Q: What surface of the target does this nanobody cover?

A: Mostly loops, along with a short helical stretch and the edge of a strand, on a copper-binding plastocyanin-like protein from Haloferax mediterranei.

Q: The target sequence is: MLTRRQALVRGVTASLFSSIAGCTATSRTPKQRTVRMTDDLRFEPETLRVSTDTTVVWENPTSASHTVTAIMERIPENATYFASGDFDSEREARNHSNKGLIRPDETYTHRFRESGTYDYVCLPHEQSRMAGTIVVDAGETK

The starting nanobody is: QVQLQESGGGLVQAGGSLRLSCAASGSISNAIFMGWYRQAPGKQREFVAISDDGGGAYAGSVKGRFTISRDNAKNTVYLQMNSLEPEDTAVYYCNVYGGGQHYWGQGTQVTVSA

Predicted complex (target, then binder):
């Protein structure tokens, strides 16, 4: 029974092209976008627009530790709160900020499910205006 | 209540060096970040350097000339300032982040003469 090996070669070419109309396989590859922290104490891009169900990855290539801490009053009311360290509230993130550190060469991720505007700060550098925004558009695909 | 005491400012000729100190006192639970800002006459306060327990960051204008360091046993942050330039003239402020809050010192004057 070697039909599977031949089907793999033919299936890859023919089935994928036929599945162009096969929209049910959508979302098997998660949407992912990156925000980088910089030596100038910024999030780049400062404002990032994504669709719903996008995972944002914050990368820290700098030599300092940072946080990503959502501002509770500046996210959609129905959204899941997010902060590095996986805190449930801004107050907890601020009170335990050492557990929210994204150290050099580390990352933090969050998947955005609700449309709206999400403001966040880096706690240790908020006096340097290190802040960003994620704008989540209602998941228009196509 | 956290209290911050800066020291080490003064007058120095261009090319010279100074070492600033900032000692934190009071009931702060392990300062997470300790750093320095500065404000020149007629300008807005700007970031200089910050240290955490694993590294640090510097403003581009001071990189390679200034070095931040900490003595956690004394709750003290230092700023070693080498190759000083007249443009470094400012009041230097300590900032400490801990216990969910930022605390500011009263500032120490650094004056760099040509």
């Amino acid at each position: 029974m070697l039909t599977r090996r031949q089907a793999l070669v033919r299936g890859v070419t023919a089935s994928l092209f036929s599945s162009i109309a096969g929209c049910t396989a959508t979302s098997r590859t998660p949407k992912q976008r990156t925000v980088r922290m910089t030596d100038d104490l910024r999030f780049e891009p400062e404002t990032l627009r994504v669709s719903t169900d996008t995972t944002v990855v914050w990368e820290n290539p700098t030599s300092a530790s940072h946080t990503v801490t959502a501002i509770m009053e500046r996210i959609p009311e129905n959204a899941t709160y997010f902060a590095s360290g996986d805190f449930d509230s801004e107050r907890e993130a601020r009170n335990h900020s050492n557990k929210g550190l994204i150290r050099p060469d580390e990352t933090y991720t969050h998947r955005f499910r609700e449309s709206g505007t999400y403001d966040y700060v880096c706690l240790p550098h908020e006096q340097s205006r290190m802040a960003g925004t994620i704008v989540v558009d209602a998941g228009e695909t196509k | 209540q956290v209290q911050l005491q800066e020291s080490g400012g003064g007058l120095v000729q261009a090319g010279g060096s100074l070492r600033l100190s900032c000692a934190a006192s009071g009931s702060i639970s392990n300062a997470i970040f300790m750093g320095w800002y500065r404000q020149a006459p007629g300008k807005q306060r700007e970031f200089v350097a910050i240290s955490d327990d694993g590294g640090g960051a510097y403003a581009g204008s001071v990189k390679g000339r200034f070095t931040i360091s900490r003595d956690n046993a004394k709750n003290t942050v230092y700023l070693q300032m080498n190759s000083l330039e007249p443009e470094d003239t400012a009041v230097y402020y300590c900032n400490v982040y801990g216990g969910g809050q930022h605390y500011w010192g009263q500032g120490t004057q650094v004056t760099v003469s040509a």

How should the structures and outcomes be read?

A: Both are computed, with each substitution's effect inferred from a predicted interface rather than measured. Numbering runs sequentially along each chain, not by an antibody scheme.

Q: The first step changes the binder's histidine 102 to glutamate. This CDR3 histidine hydrogen-bonds to the target's Glu126 and Leu123 backbone, and rests against Pro124 and Gln127. What happens?

A: Predicted binding is far weaker, and no reliable pose emerges. A negative charge probably sits badly beside the target's Glu126.

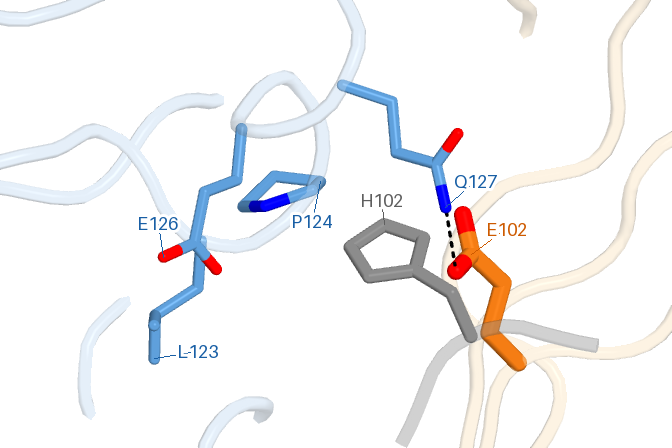
Histidine 102 to glutamate near the target's Leu123, Pro124, Glu126 and Gln127, with the old side chain gray, the new one orange and target residues blue. Dashes in these pictures mark polar contacts in a single prediction; some don't hold up in repeat predictions, and the text doesn't count them.

Q: What about aspartate 53 to histidine in CDR2, where the aspartate forms a salt bridge with the target's Arg103?

A: The prediction is essentially unchanged, so the starting design remains the running best. His53 finds no lasting contact, and the binder's Lys63 loses its salt bridge to the target's Asp39. Neither bridge seems essential.

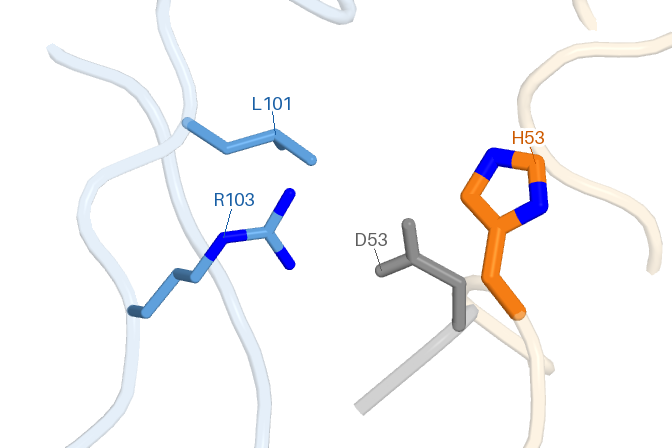
Aspartate 53 to histidine, beside the target's Leu101 and Arg103.

Q: And changing that salt-bridging aspartate 53 to leucine?

A: It comes out about level. Leucine makes no consistent contact either, suggesting that this position contributes little.

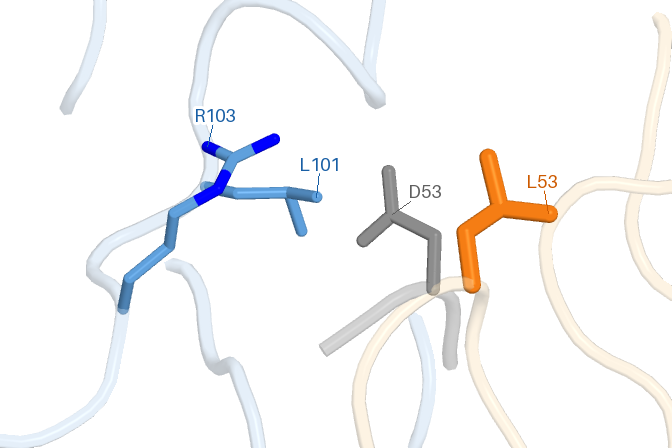
Aspartate 53 to leucine, beside the target's Leu101 and Arg103.

Q: Next is histidine 102 to glutamine, back at the hydrogen bonds to the target's Leu123 and Glu126.

A: This comes out behind in the prediction, with an uncertain pose. Glutamine is neutral and can donate hydrogen bonds, so the histidine ring's shape probably matters too.

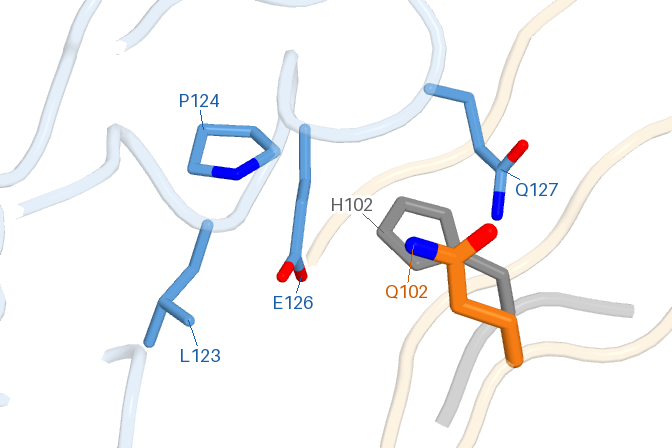
Histidine 102 to glutamine, with the target's Leu123, Pro124, Glu126 and Gln127.

Q: In CDR1, the binder's Ile32 leans on the target's Asn98. How does isoleucine 32 to phenylalanine fare?

A: Predicted binding hardly moves, and the isoleucine stays. The ring reaches the target's Ser97 as well as Asn98, while the binder's Lys63 loses its salt bridge. This polar patch seems to tolerate bulk without rewarding it.

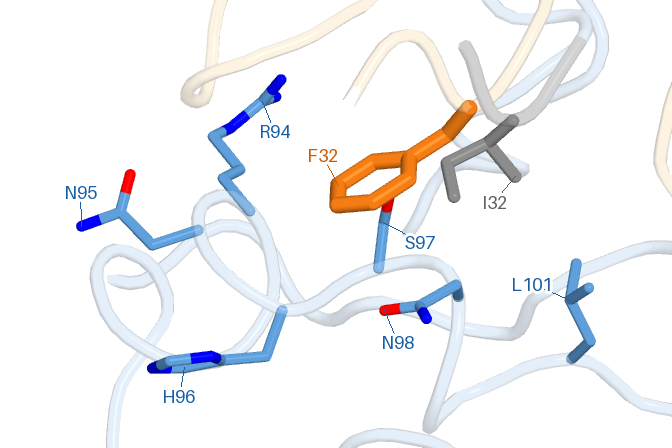
Isoleucine 32 to phenylalanine, along the target's Arg94 to Asn98 and Leu101.

Q: The binder's Phe33 nestles against the target's Ser65, Leu101 and Pro124. What does phenylalanine 33 to tyrosine do?

A: It weakens predicted binding. Tyrosine still meets Leu101 and Pro124, and hydrogen-bonds to the Ser65 backbone. That bond may not repay the cost of fitting a hydroxyl into a partly nonpolar site.

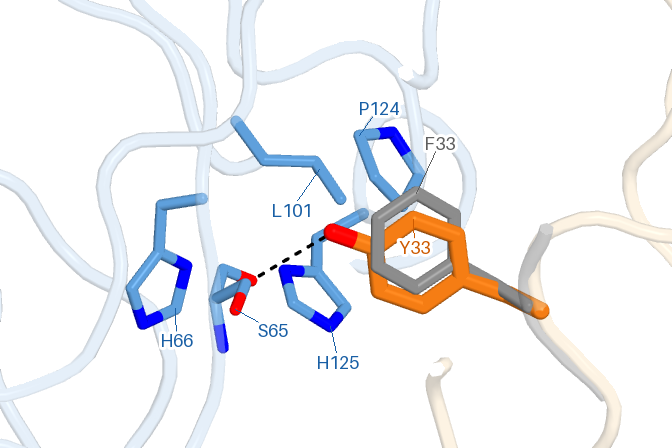
Phenylalanine 33 to tyrosine, among the target's Ser65, His66, Leu101, Pro124 and His125.

Q: And phenylalanine 33 to leucine, among those same target residues?

A: That falls far behind in the prediction, which gives no dependable placement. Leucine is nonpolar but smaller, so the site appears to need a flat ring to fill it.

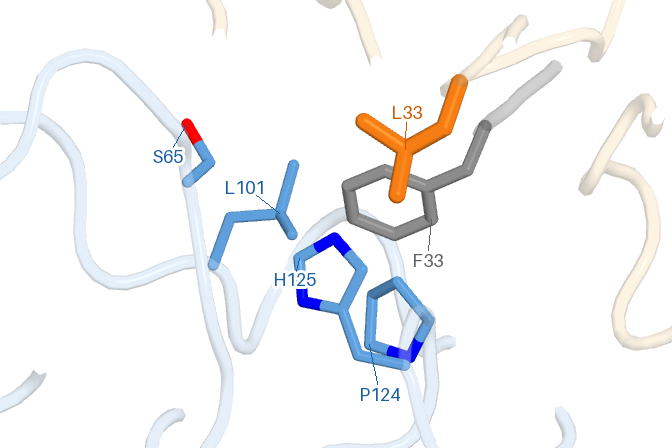
Phenylalanine 33 to leucine, among the target's Ser65, Leu101, Pro124 and His125.

Q: The binder's Gly54 only grazes the target's Ser63. What comes of glycine 54 to alanine?

A: Predicted binding is stronger, making this the running best. Alanine lightly brushes the target's Ser63, Ser65 and Pro104. Such faint contacts explain little, though the methyl group may steady CDR2.

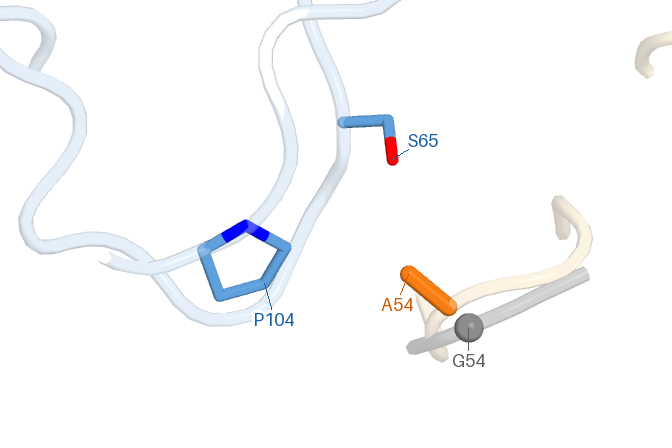
Glycine 54 to alanine, near the target's Ser65 and Pro104.

Q: With Ala54 in place, the next step is tyrosine 97 to asparagine. This CDR3 tyrosine hydrogen-bonds to the target's Arg94 backbone and lies against Ser97.

A: The variant comes out far behind, with no convincing pose predicted. Asparagine is probably too small to cover the surface the ring does.

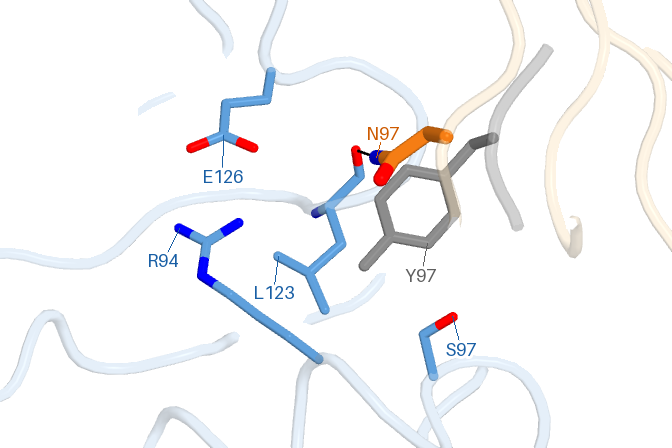
Tyrosine 97 to asparagine, with the target's Arg94, Ser97, Leu123 and Glu126.

Q: The binder's His102 now bonds to the target's Leu123 and Glu126 and presses against Glu126 and Gln127. What about histidine 102 to aspartate?

A: Predicted binding is much weaker, and the binding position is left unresolved. As with glutamate, losing the ring and placing an acid near Glu126 probably both hurt.

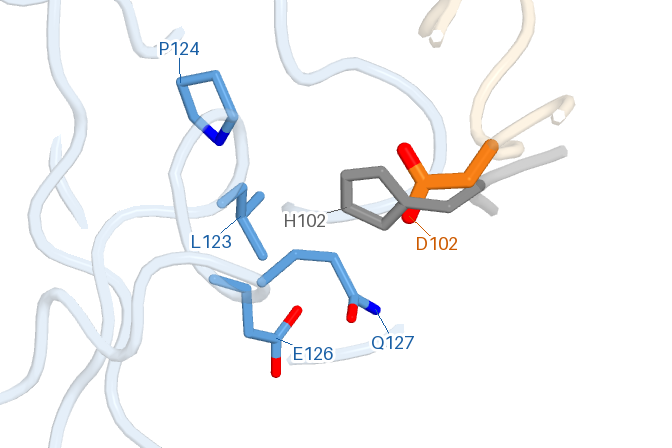
Histidine 102 to aspartate, near the target's Leu123, Pro124, Glu126 and Gln127.

Q: And histidine 102 to proline, at that same set of contacts?

A: It trails the running best in the prediction. Proline keeps only the contact with the target's Gln127, as it cannot donate hydrogen bonds. The binder's Tyr37, Ile50 and Tyr97 also lose contacts, which gains at Asp52 and Ala57 apparently fail to offset.

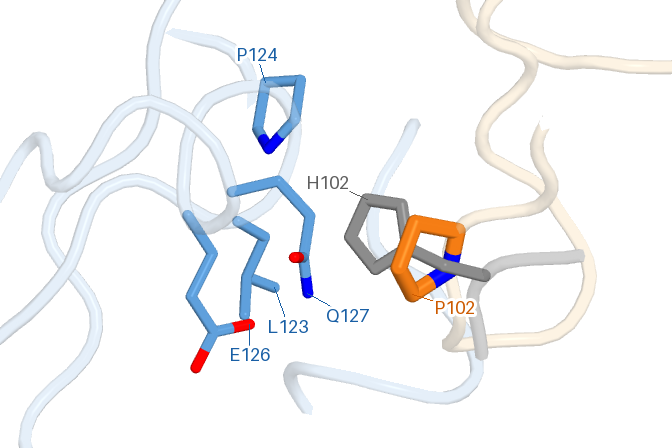
Histidine 102 to proline, near the target's Leu123, Pro124, Glu126 and Gln127.

Q: The binder's Gly100 just skims the target's Arg94 and Asn95. How does glycine 100 to tyrosine turn out?

A: Predicted binding weakens. Tyrosine lies against the target's Arg91, Arg94 and Asn95, hydrogen-bonding to the last. However, the binder's Asp52 and Gly56 lose hydrogen bonds to the target's Ser65 and Ser63, so the bulk may shift the whole nanobody.

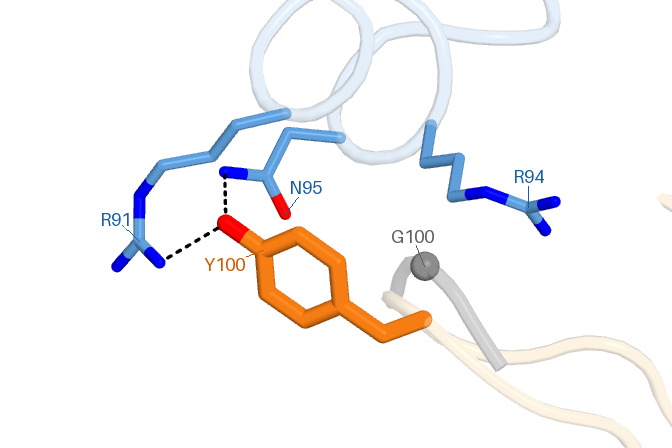
Glycine 100 to tyrosine, facing the target's Arg91, Arg94 and Asn95.

Q: The backbone of the binder's Gly56 hydrogen-bonds to the target's Ser63. What follows from glycine 56 to aspartate?

A: The design comes out behind in the prediction. The bond disappears, leaving only a glancing contact with Ser63. Aspartate's charge or size may suit this turn poorly.

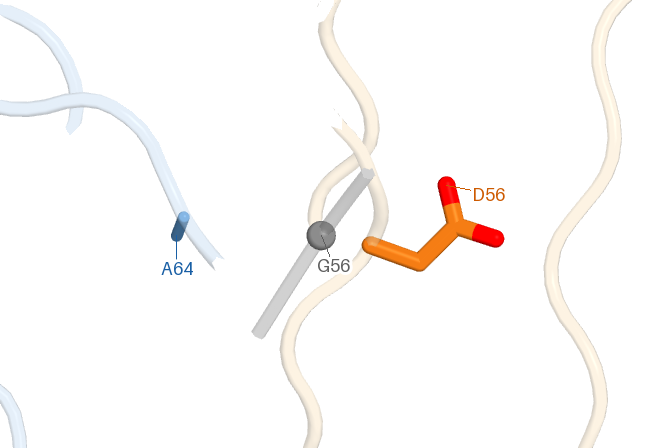
Glycine 56 to aspartate, near the target's Ala64.

Q: What of tyrosine 97 to tryptophan, where the tyrosine meets the target's Arg94 and Ser97?

A: There is no real difference in predicted binding, so tyrosine stays. Tryptophan gives up the Arg94 bond but covers the target's Ser97, Leu123 and Pro124. Aromatic surface seems to count for more than that bond.

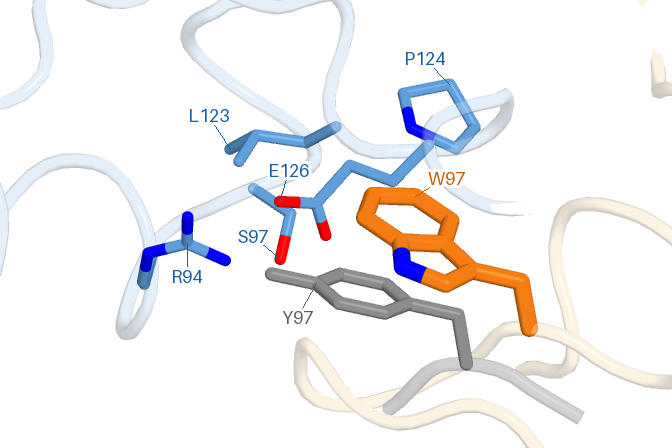
Tyrosine 97 to tryptophan, with the target's Arg94, Ser97, Leu123, Pro124 and Glu126.

Q: The binder's Ala57 makes slight contact with the target's Leu41 and Ala64. What does alanine 57 to isoleucine bring?

A: It comes out ahead in the prediction and joins Ala54 in the running best. Isoleucine fits against the target's Asp39, Leu41 and Ala64, probably filling a partly nonpolar space. The binder's Tyr97 gains contact with the target's Leu123 and Pro124 while losing its Arg94 bond, and the salt bridge to Arg103 lapses.

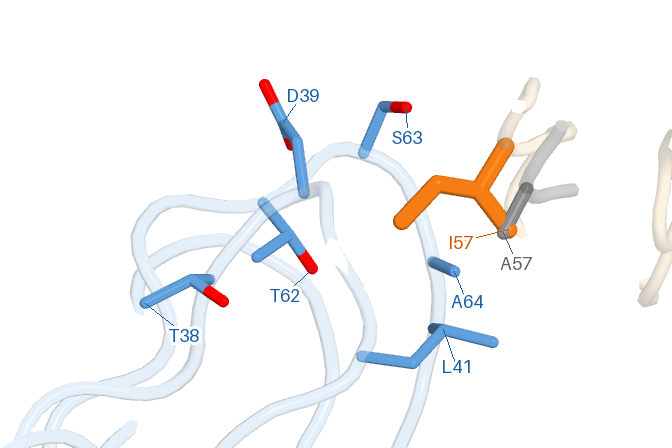
Alanine 57 to isoleucine, among the target's Thr38, Asp39, Leu41 and Thr62 to Ala64.

Q: The binder's Tyr97 now hydrogen-bonds to the target's Ser97 and also rests on Leu123 and Pro124. How about tyrosine 97 to arginine?

A: Predicted binding drops sharply, with no trustworthy pose. Arginine is long but flexible and charged, so length alone seems no substitute for an aromatic ring.

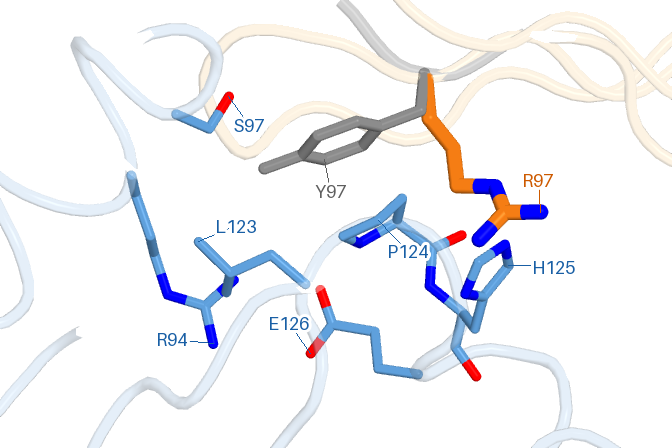
Tyrosine 97 to arginine, laid onto the earlier design's pose near the target's Arg94, Ser97 and Leu123 to Glu126.

Q: And glycine 56 to alanine, where the glycine backbone still bonds to the target's Ser63?

A: This comes out far ahead in the prediction and is kept. Alanine loses that bond and only brushes Ser63, so its own contacts don't explain the gain. The binder's Ile50 gains contact with the target's Leu41, Ile57 reaches Thr62 and the Arg103 bridge returns, though Phe33 leaves Leu101. A small neutral side chain may settle the loop where aspartate, tried before Ile57 arrived, does not.

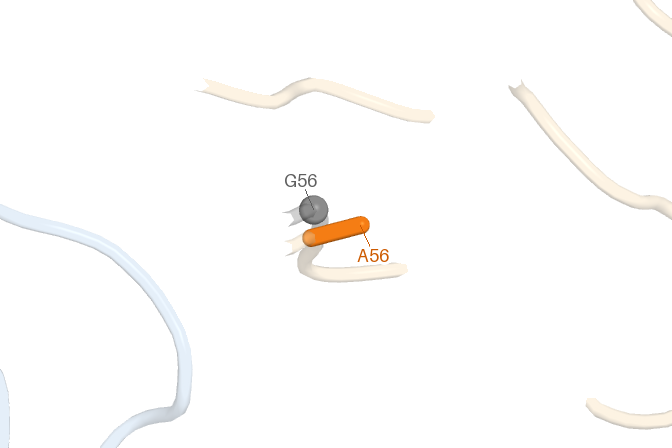
Glycine 56 to alanine, with no target residue near enough to be drawn.

Q: Which design is best overall?

A: The one carrying Ala54, Ala56 and Ile57, all in CDR2. Its predicted binding is far stronger than the starting design's, and its modelled interface is confident.

Its sequence is: QVQLQESGGGLVQAGGSLRLSCAASGSISNAIFMGWYRQAPGKQREFVAISDDAGAIYAGSVKGRFTISRDNAKNTVYLQMNSLEPEDTAVYYCNVYGGGQHYWGQGTQVTVSA

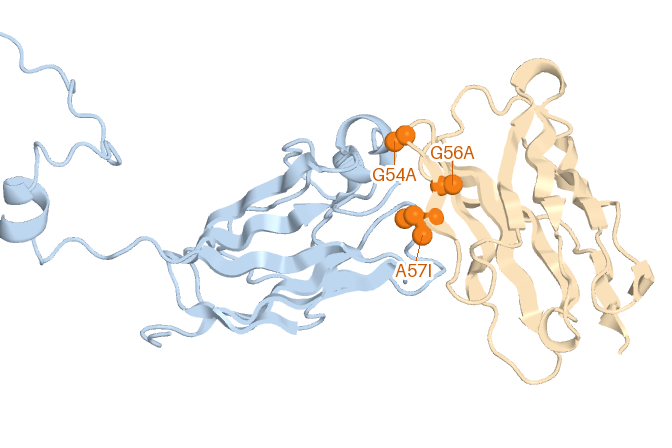
The final complex, with the target pale blue, the binder pale orange and the changed side chains as orange spheres.

Q: So what does this target want from a binder?

A: The predictions favor three rings around the target's Pro124: phenylalanine at binder position 33, tyrosine or tryptophan at 97, and histidine at 102, bonding to the Leu123 backbone. In CDR2 they favor alanines at 54 and 56, and isoleucine at 57 against the target's Leu41 and Ala64. Positions 32 and 53 appear tolerant. The binder's Tyr37, Phe47, Ile50, Asp52 and Trp104 also make contact but are untested.

The predictions disfavor tyrosine or leucine at 33, nonaromatic residues at 97, tyrosine at 100, aspartate at 56, and every replacement tried at 102, above all the acids, which would face the target's Glu126.